User: A leucine on one helix of a bacterial HTH cro/C1-type domain-containing protein sits in the middle of the site this nanobody covers.

The target sequence is: MNPFEIGKTLKSRRQLLGVDQQSLAQLSGVSVHTLSNIESGKGNPSLLVLGRLLDALGMELKVGIRNVG

The starting nanobody is: QVQLVESGGGLVQPRGSLRLSCAASGFTLSRALVSWYRQAPGKEREMVSTILMVTLKTNYSDSVKGRFTISRDNAKNTVYLHMNSLKPEDTAVYYCNAKTRGQNPWGQGTQVTVSS

Here is the predicted structure of the unmutated complex.
């Protein structure tokens, strides 16, 4: 997935939970500015920052080996 | 009507403990982001602790981390702030806020005074 697709996924999950950006920033400890950039696909967050957002949203990041046919 | 009521504040000695309660009526806290804020005289209101009820994920300000614990009792539709190792700088009015889709009520506050 690319940064735009990741950002869209995070935004959709946040909206499903009924949480605005300010609230997610409070919960995750990530600034509203950083969160806005990540959701729009413009940020290049560290794995630590992304991890805080995922954890607050009840999500996880998985790294897998791609299967080829 | 939706309402939040804080209780449990009072006068306490340094290193003492208090438990604040935030009880909701007219709506359920089960899907809310519930936060405790405090405001000391002459200062801006600051976040103390927060819990997202759907995931139970919590966060604390650095000034209270390790001393305060946020918890909930769904059966009583109530969130608590357990305050330990209290310091004079914790003296403030403590407010509860519950943010949901379409609602953002605040309580009227409860005074916590830690004697110096």
């Amino acid at each position: 997935m690319n940064p735009f697709e990741i950002g869209k996924t995070l935004k959709s999950r946040r909206q499903l939970l009924g949480v605005d950006q300010q609230s997610l920033a409070q919960l995750s400890g990530v600034s509203v500015h950083t969160l806005s950039n990540i959701e729009s696909g413009k940020g290049n967050p560290s794995l630590l920052v992304l991890g805080r957002l995922l954890d607050a949203l009840g999500m996880e990041l998985k790294v897998g080996i791609r299967n080829v046919g | 009507q939706v309402q939040l009521v804080e209780s449990g504040g009072g006068l306490v000695q340094p290193r003492g403990s208090l438990r604040l309660s935030c009880a909701a009526s007219g709506f359920t806290l089960s899907r809310a982001l519930v936060s405790w804020y405090r405001q000391a005289p002459g200062k801006e209101r600051e976040m103390v602790s927060t819990i997202l009820m759907v995931t139970l994920k919590t966060n604390y300000s650095d000034s209270v981390k390790g001393r305060f614990t946020i918890s909930r009792d769904n059966a009583k539709n109530t969130v608590y702030l357990h305050m330990n190792s209290l310091k004079p700088e914790d003296t403030a009015v403590y407010y509860c806020n519950a943010k949901t889709r379409g609602q953002n009520p605040w309580g009227q506050g409860t005074q916590v005074t830690v004697s110096s």

How do the two meet?

Expert: Every structure and outcome here is computed, and none is measured. Numbering runs sequentially along each chain, with no antibody scheme. That leucine is target L27, touched by binder T50, L52, K57 and N59 in CDR2. Binder K57 and K99 form salt bridges with target D55 and D20. All swaps are in the binder, and each step is compared with the reference, the best design so far.

User: What does V54E do?

Expert: It ranks level with the reference, which stays. Glutamate in this CDR2 position rests against target L17 as valine does, probably through the nonpolar stem of its side chain.

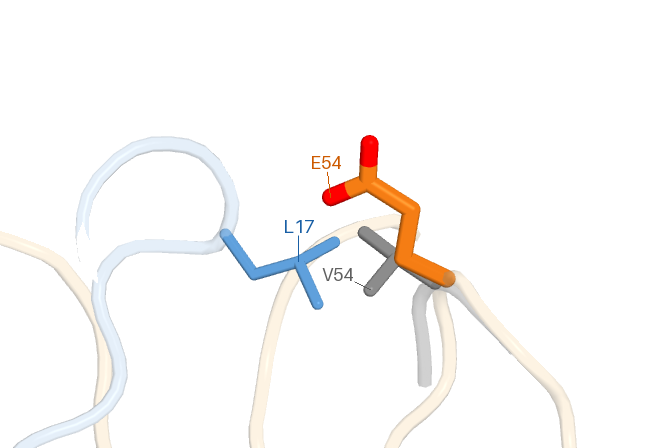
V54E beside target L17, with the old side chain gray, the new one orange and target residues blue. Throughout, dashed lines are the polar contacts of just the one model drawn; the text goes by what most predictions agree on, which may be fewer bonds.

User: And K57L?

Expert: It scores far below the reference. Lysine lies against target L27, D55 and A56 and pairs with the charge of D55. Leucine yields no reliable pose, perhaps because it is shorter and offers that aspartate nothing polar.

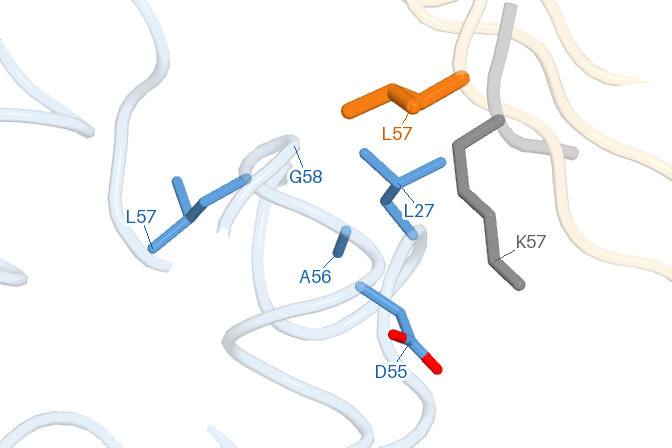
K57L with target L27, D55 and A56.

User: What about V54E/T58S?

Expert: The pair ranks better and becomes the reference. Binder E54 still meets target L17, position 58 only grazes target L27 either way, and binder R101 gains contact with target L16. Since V54E alone is neutral, T58S or the combination seems responsible, though the contacts leave the reason unclear.

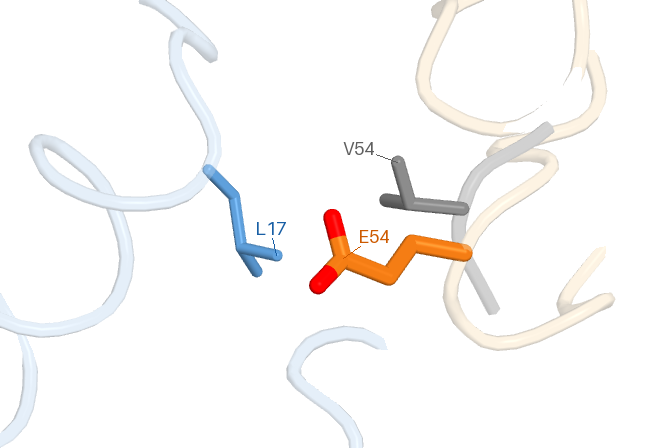
V54E, one swap of the pair, beside target L17.

User: How does L33S/E54Y fare?

Expert: It is predicted to diminish binding sharply, and no dependable pose emerges. Binder L33, in CDR1, leans on target S23, and E54 on target L17. Serine removes nonpolar surface while tyrosine adds bulk, and either could be the cause.

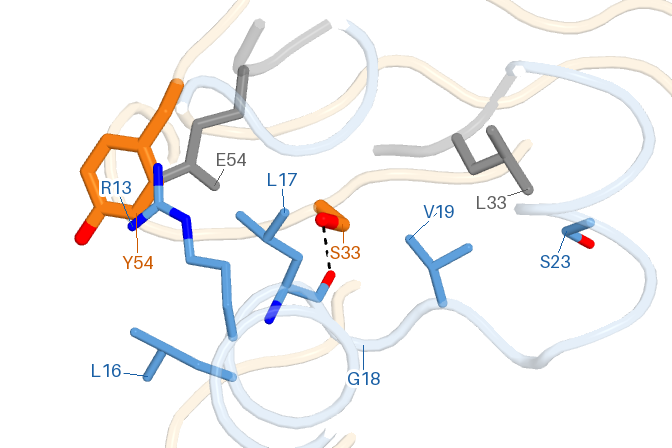
L33S/E54Y with target L16, L17, V19 and S23.

User: And L52Y/R101Q?

Expert: This ranks far worse, with the binder's placement uncertain. Binder L52 nestles against target V19 and L27, while R101, in CDR3, touches target L16 and hydrogen-bonds to its backbone. Tyrosine may crowd the first spot and glutamine may fall short of the second, but the effects cannot be separated.

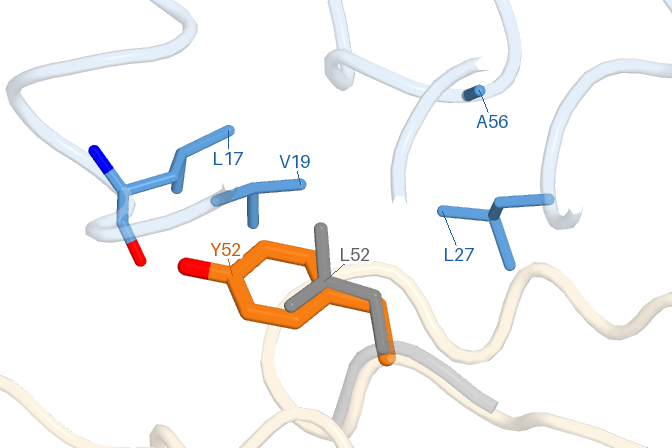
L52Y laid onto the reference pose, near target L17, V19 and L27.

User: What happens with I51Y?

Expert: The ranking hardly moves, so the reference stays. Both side chains only brush target L27. Binder T55 gains contact with target L17, without evident benefit.

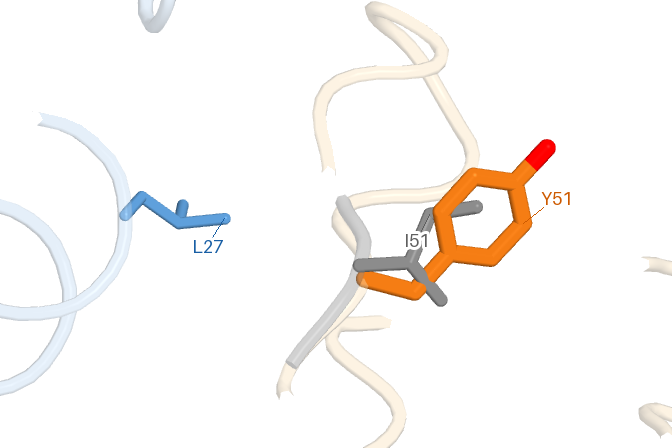
I51Y near target L27.

User: And K57Y?

Expert: It is predicted to boost binding and is carried forward. The salt bridge goes, but tyrosine lies across target L27, D55 and A56. Binder L33 now reaches target L27, and hydrogen bonds appear from binder Y37 to target Q26 and from binder N59 to the target L27 backbone, while binder R101 stops packing against target L16. Given the leucine result, this spot seems to suit a long side chain with a polar tip, charged or not.

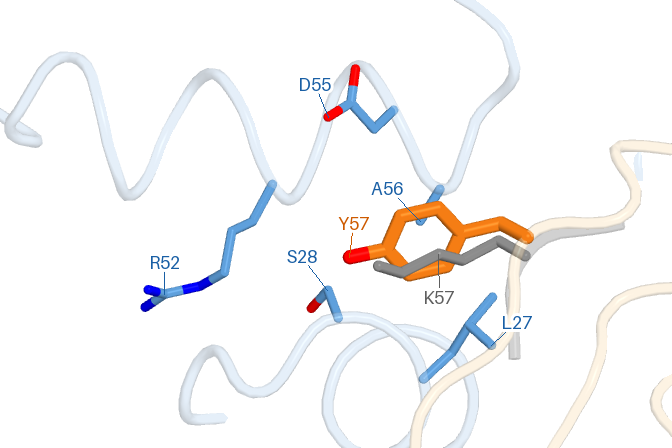
K57Y with target L27, R52, D55 and A56.

User: What comes of L33Y/L56D/T100V?

Expert: The trio scores above the reference and replaces it. Tyrosine keeps leucine's contacts with target S23 and L27, adding hydrogen bonds to target Q26 and the S23 backbone. Binder T50 shifts from target L27 to Q26, and binder R101 loses its bonds to the backbone of target Q15 and L16. Binder positions 56 and 100 make no lasting contact before or after. Y33 is a plausible contributor, but no variant isolates the gain.

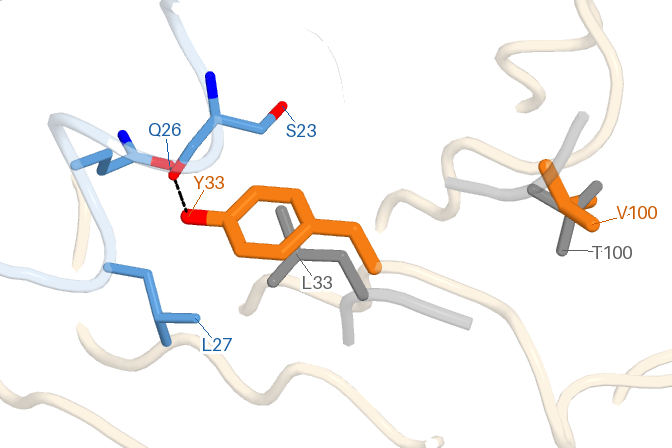
L33Y and T100V with target S23, Q26 and L27.

User: What about T55V?

Expert: It scores about the same and is not kept. Threonine, in CDR2, sits against target L17, L57 and G58 and hydrogen-bonds to the target A56 backbone. Valine has nearly the same shape and keeps the packing without the bond, suggesting that fit matters more here.

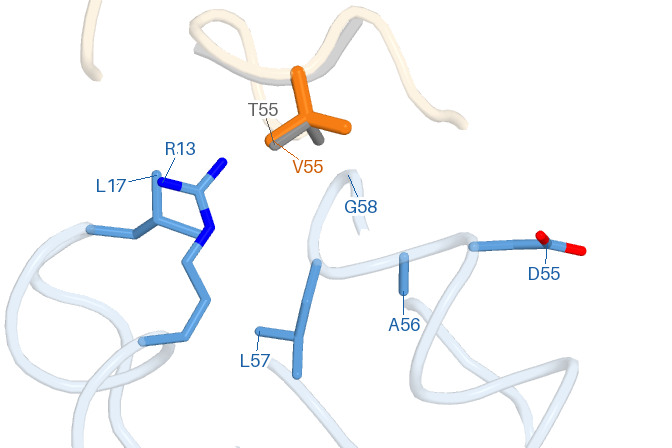
T55V with target L17, A56, L57 and G58.

User: And T55N?

Expert: Asparagine ranks far worse and gives no trustworthy pose. It can hydrogen-bond, but lacks the compact branching and methyl group that threonine and valine share, which probably suit the target's L17 and L57.

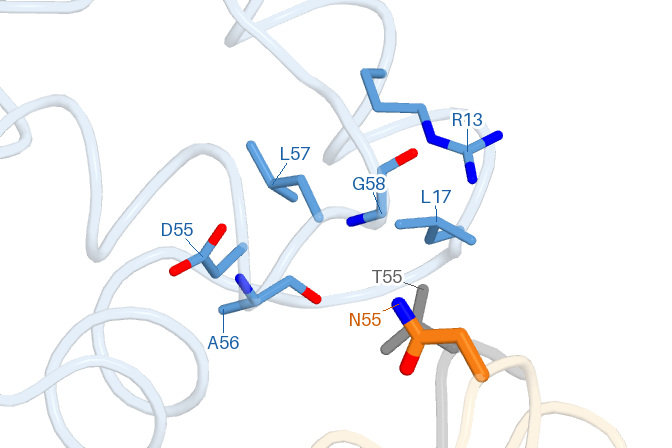
T55N laid onto the reference pose, near target L17, A56, L57 and G58.

User: How does L52H do?

Expert: Predicted binding is greatly diminished, and the pose is unresolved. A flat, polar ring is likely a poor substitute for leucine against the hydrophobic target V19 and L27.

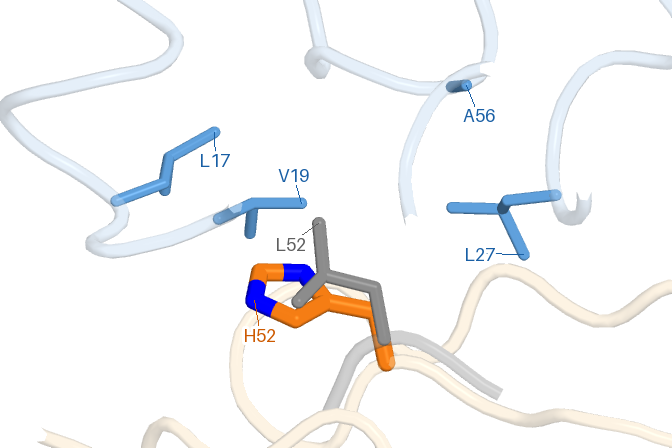
L52H laid onto the reference pose, near target V19 and L27.

User: And I51T?

Expert: It ranks alongside the reference, which stands. Threonine, like isoleucine and tyrosine, scarcely meets target L27, so the interface seems to ask little of this side chain.

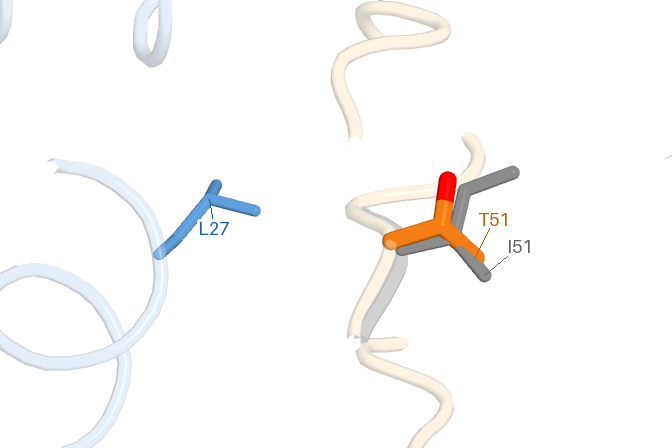
I51T near target L27.

User: What does L52F do?

Expert: It scores far below the reference. Phenylalanine keeps target V19 and L27 and also reaches target L17. Meanwhile binder T55 trades its packing on target L17 for A56, and binder T50 moves from target Q26 to L27. The larger ring may displace its neighbors, so being hydrophobic appears insufficient here.

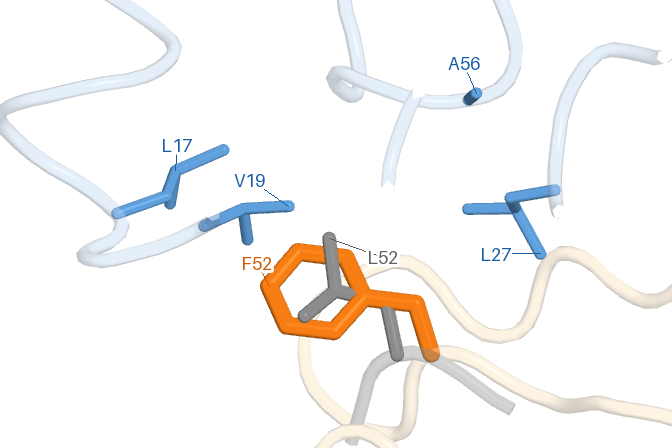
L52F with target L17, V19 and L27.

User: And S58L?

Expert: It ranks worse. Both residues make only glancing contact with target L27, so the contacts do not explain the drop. Extra bulk might affect the shape of CDR2.

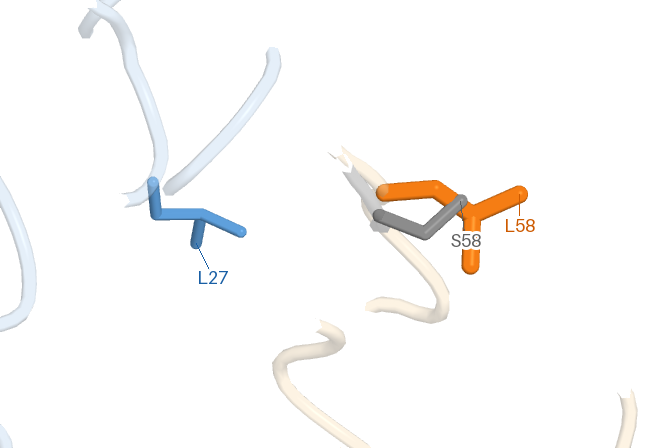
S58L near target L27.

User: What about S35F/L52I/Y57F?

Expert: Together they are predicted to diminish binding severely, leaving no credible pose. Phenylalanine enlarges binder S35, which just skims target Q26. Isoleucine moves the branch point facing target V19 and L27, and Y57F removes the hydroxyl from the ring beside target D55. Any of these could contribute.

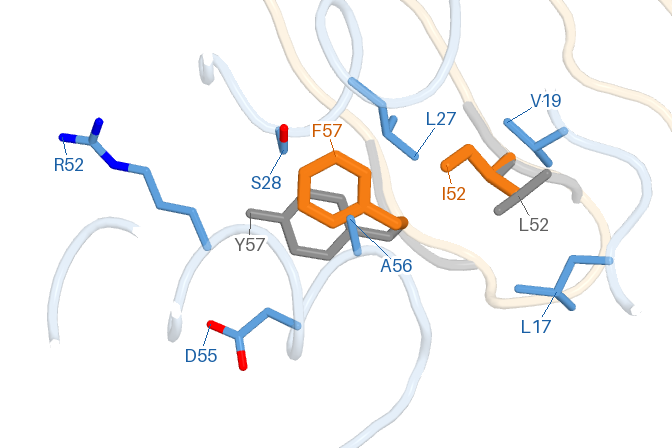
L52I and Y57F laid onto the reference pose, near target V19, L27 and D55.

User: And Y33L/Y57K/S58T?

Expert: This return to three starting residues ranks far worse. Binder L33 touches only target S23, without tyrosine's hydrogen bonds or its contact with target L27. Binder K57 restores the salt bridge to target D55, and position 58 remains marginal. Binder M47 and T50 both leave target Q26, with T50 moving to L27. The salt bridge apparently cannot offset these combined losses.

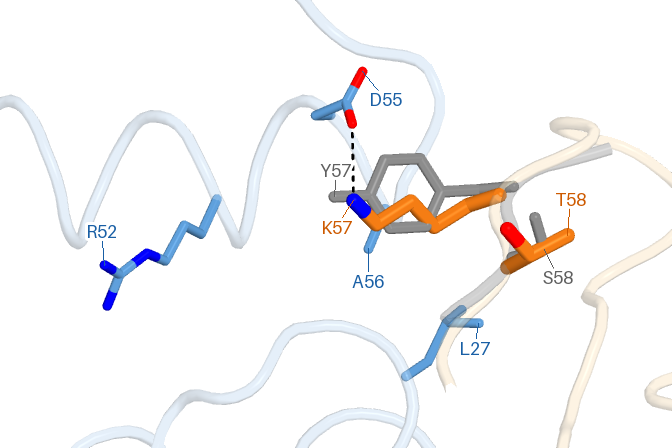
Y57K and S58T with target L27, D55 and A56.

User: What happens with Y33D?

Expert: The score falls far below the reference, with no settled pose. Aspartate probably cannot span target S23, Q26 and L27 as tyrosine does, and it brings a charge where both leucine and tyrosine offer nonpolar surface.

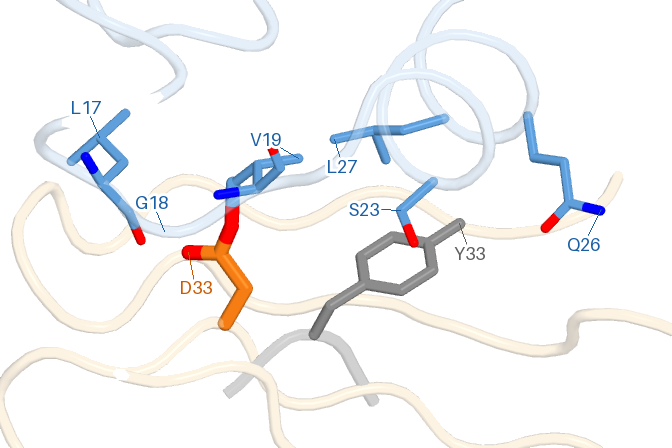
Y33D with target S23, Q26 and L27.

User: And L52I/Y57S/N59M?

Expert: It ranks far worse, and the pose is again uncertain. Isoleucine reshapes the contact with target V19 and L27, and serine removes the ring covering target L27, D55 and A56. Methionine cannot reproduce binder N59's hydrogen bonds to the backbone of target Q26 and L27. The share of each swap is unknown.

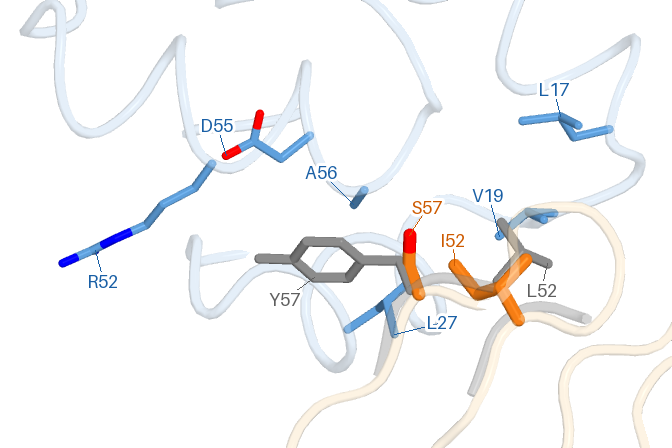
L52I and Y57S laid onto the reference pose, near target V19, L27, D55 and A56.

User: Which design is best overall?

Expert: The one carrying L33Y/V54E/L56D/K57Y/T58S/T100V ranks far better than the start, and its interface is predicted with confidence.

Its sequence is: QVQLVESGGGLVQPRGSLRLSCAASGFTLSRAYVSWYRQAPGKEREMVSTILMETDYSNYSDSVKGRFTISRDNAKNTVYLHMNSLKPEDTAVYYCNAKVRGQNPWGQGTQVTVSS

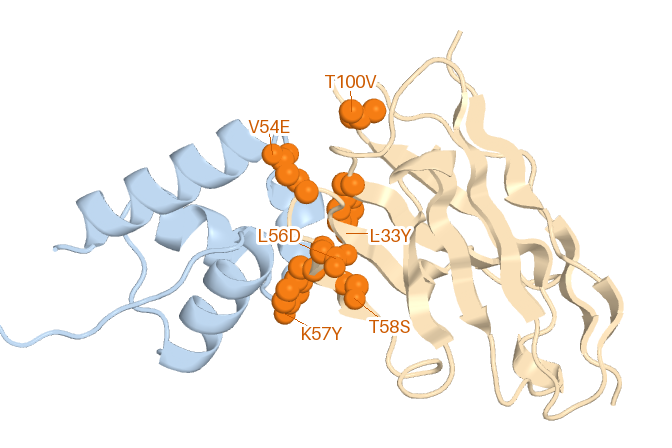
The whole final complex, target pale blue and binder pale orange, with side chains that differ from the start as orange spheres.

User: So what does this target want from a binder?

Expert: The predictions favor covering the hydrophobic patch of target L17, V19 and L27 with closely fitting side chains, and meeting its polar rim with hydrogen bonds. On the binder, that means leucine at 52 and a small branched residue, threonine or valine, at 55. Tyrosine at 57 is preferred over lysine, and the best design has another tyrosine at 33, spanning target S23, Q26 and L27.

Around these, binder N59 bonds to the backbone of target Q26 and L27, framework Y37 bonds to target Q26, and K99 engages target D20 and S23, though none is tested alone. Binder position 51 is tolerant, 54 accepts valine or glutamate, and 58 does best with serine.

The predictions disfavor rings at 52, asparagine at 55, leucine at 57 or 58, and aspartate at 33.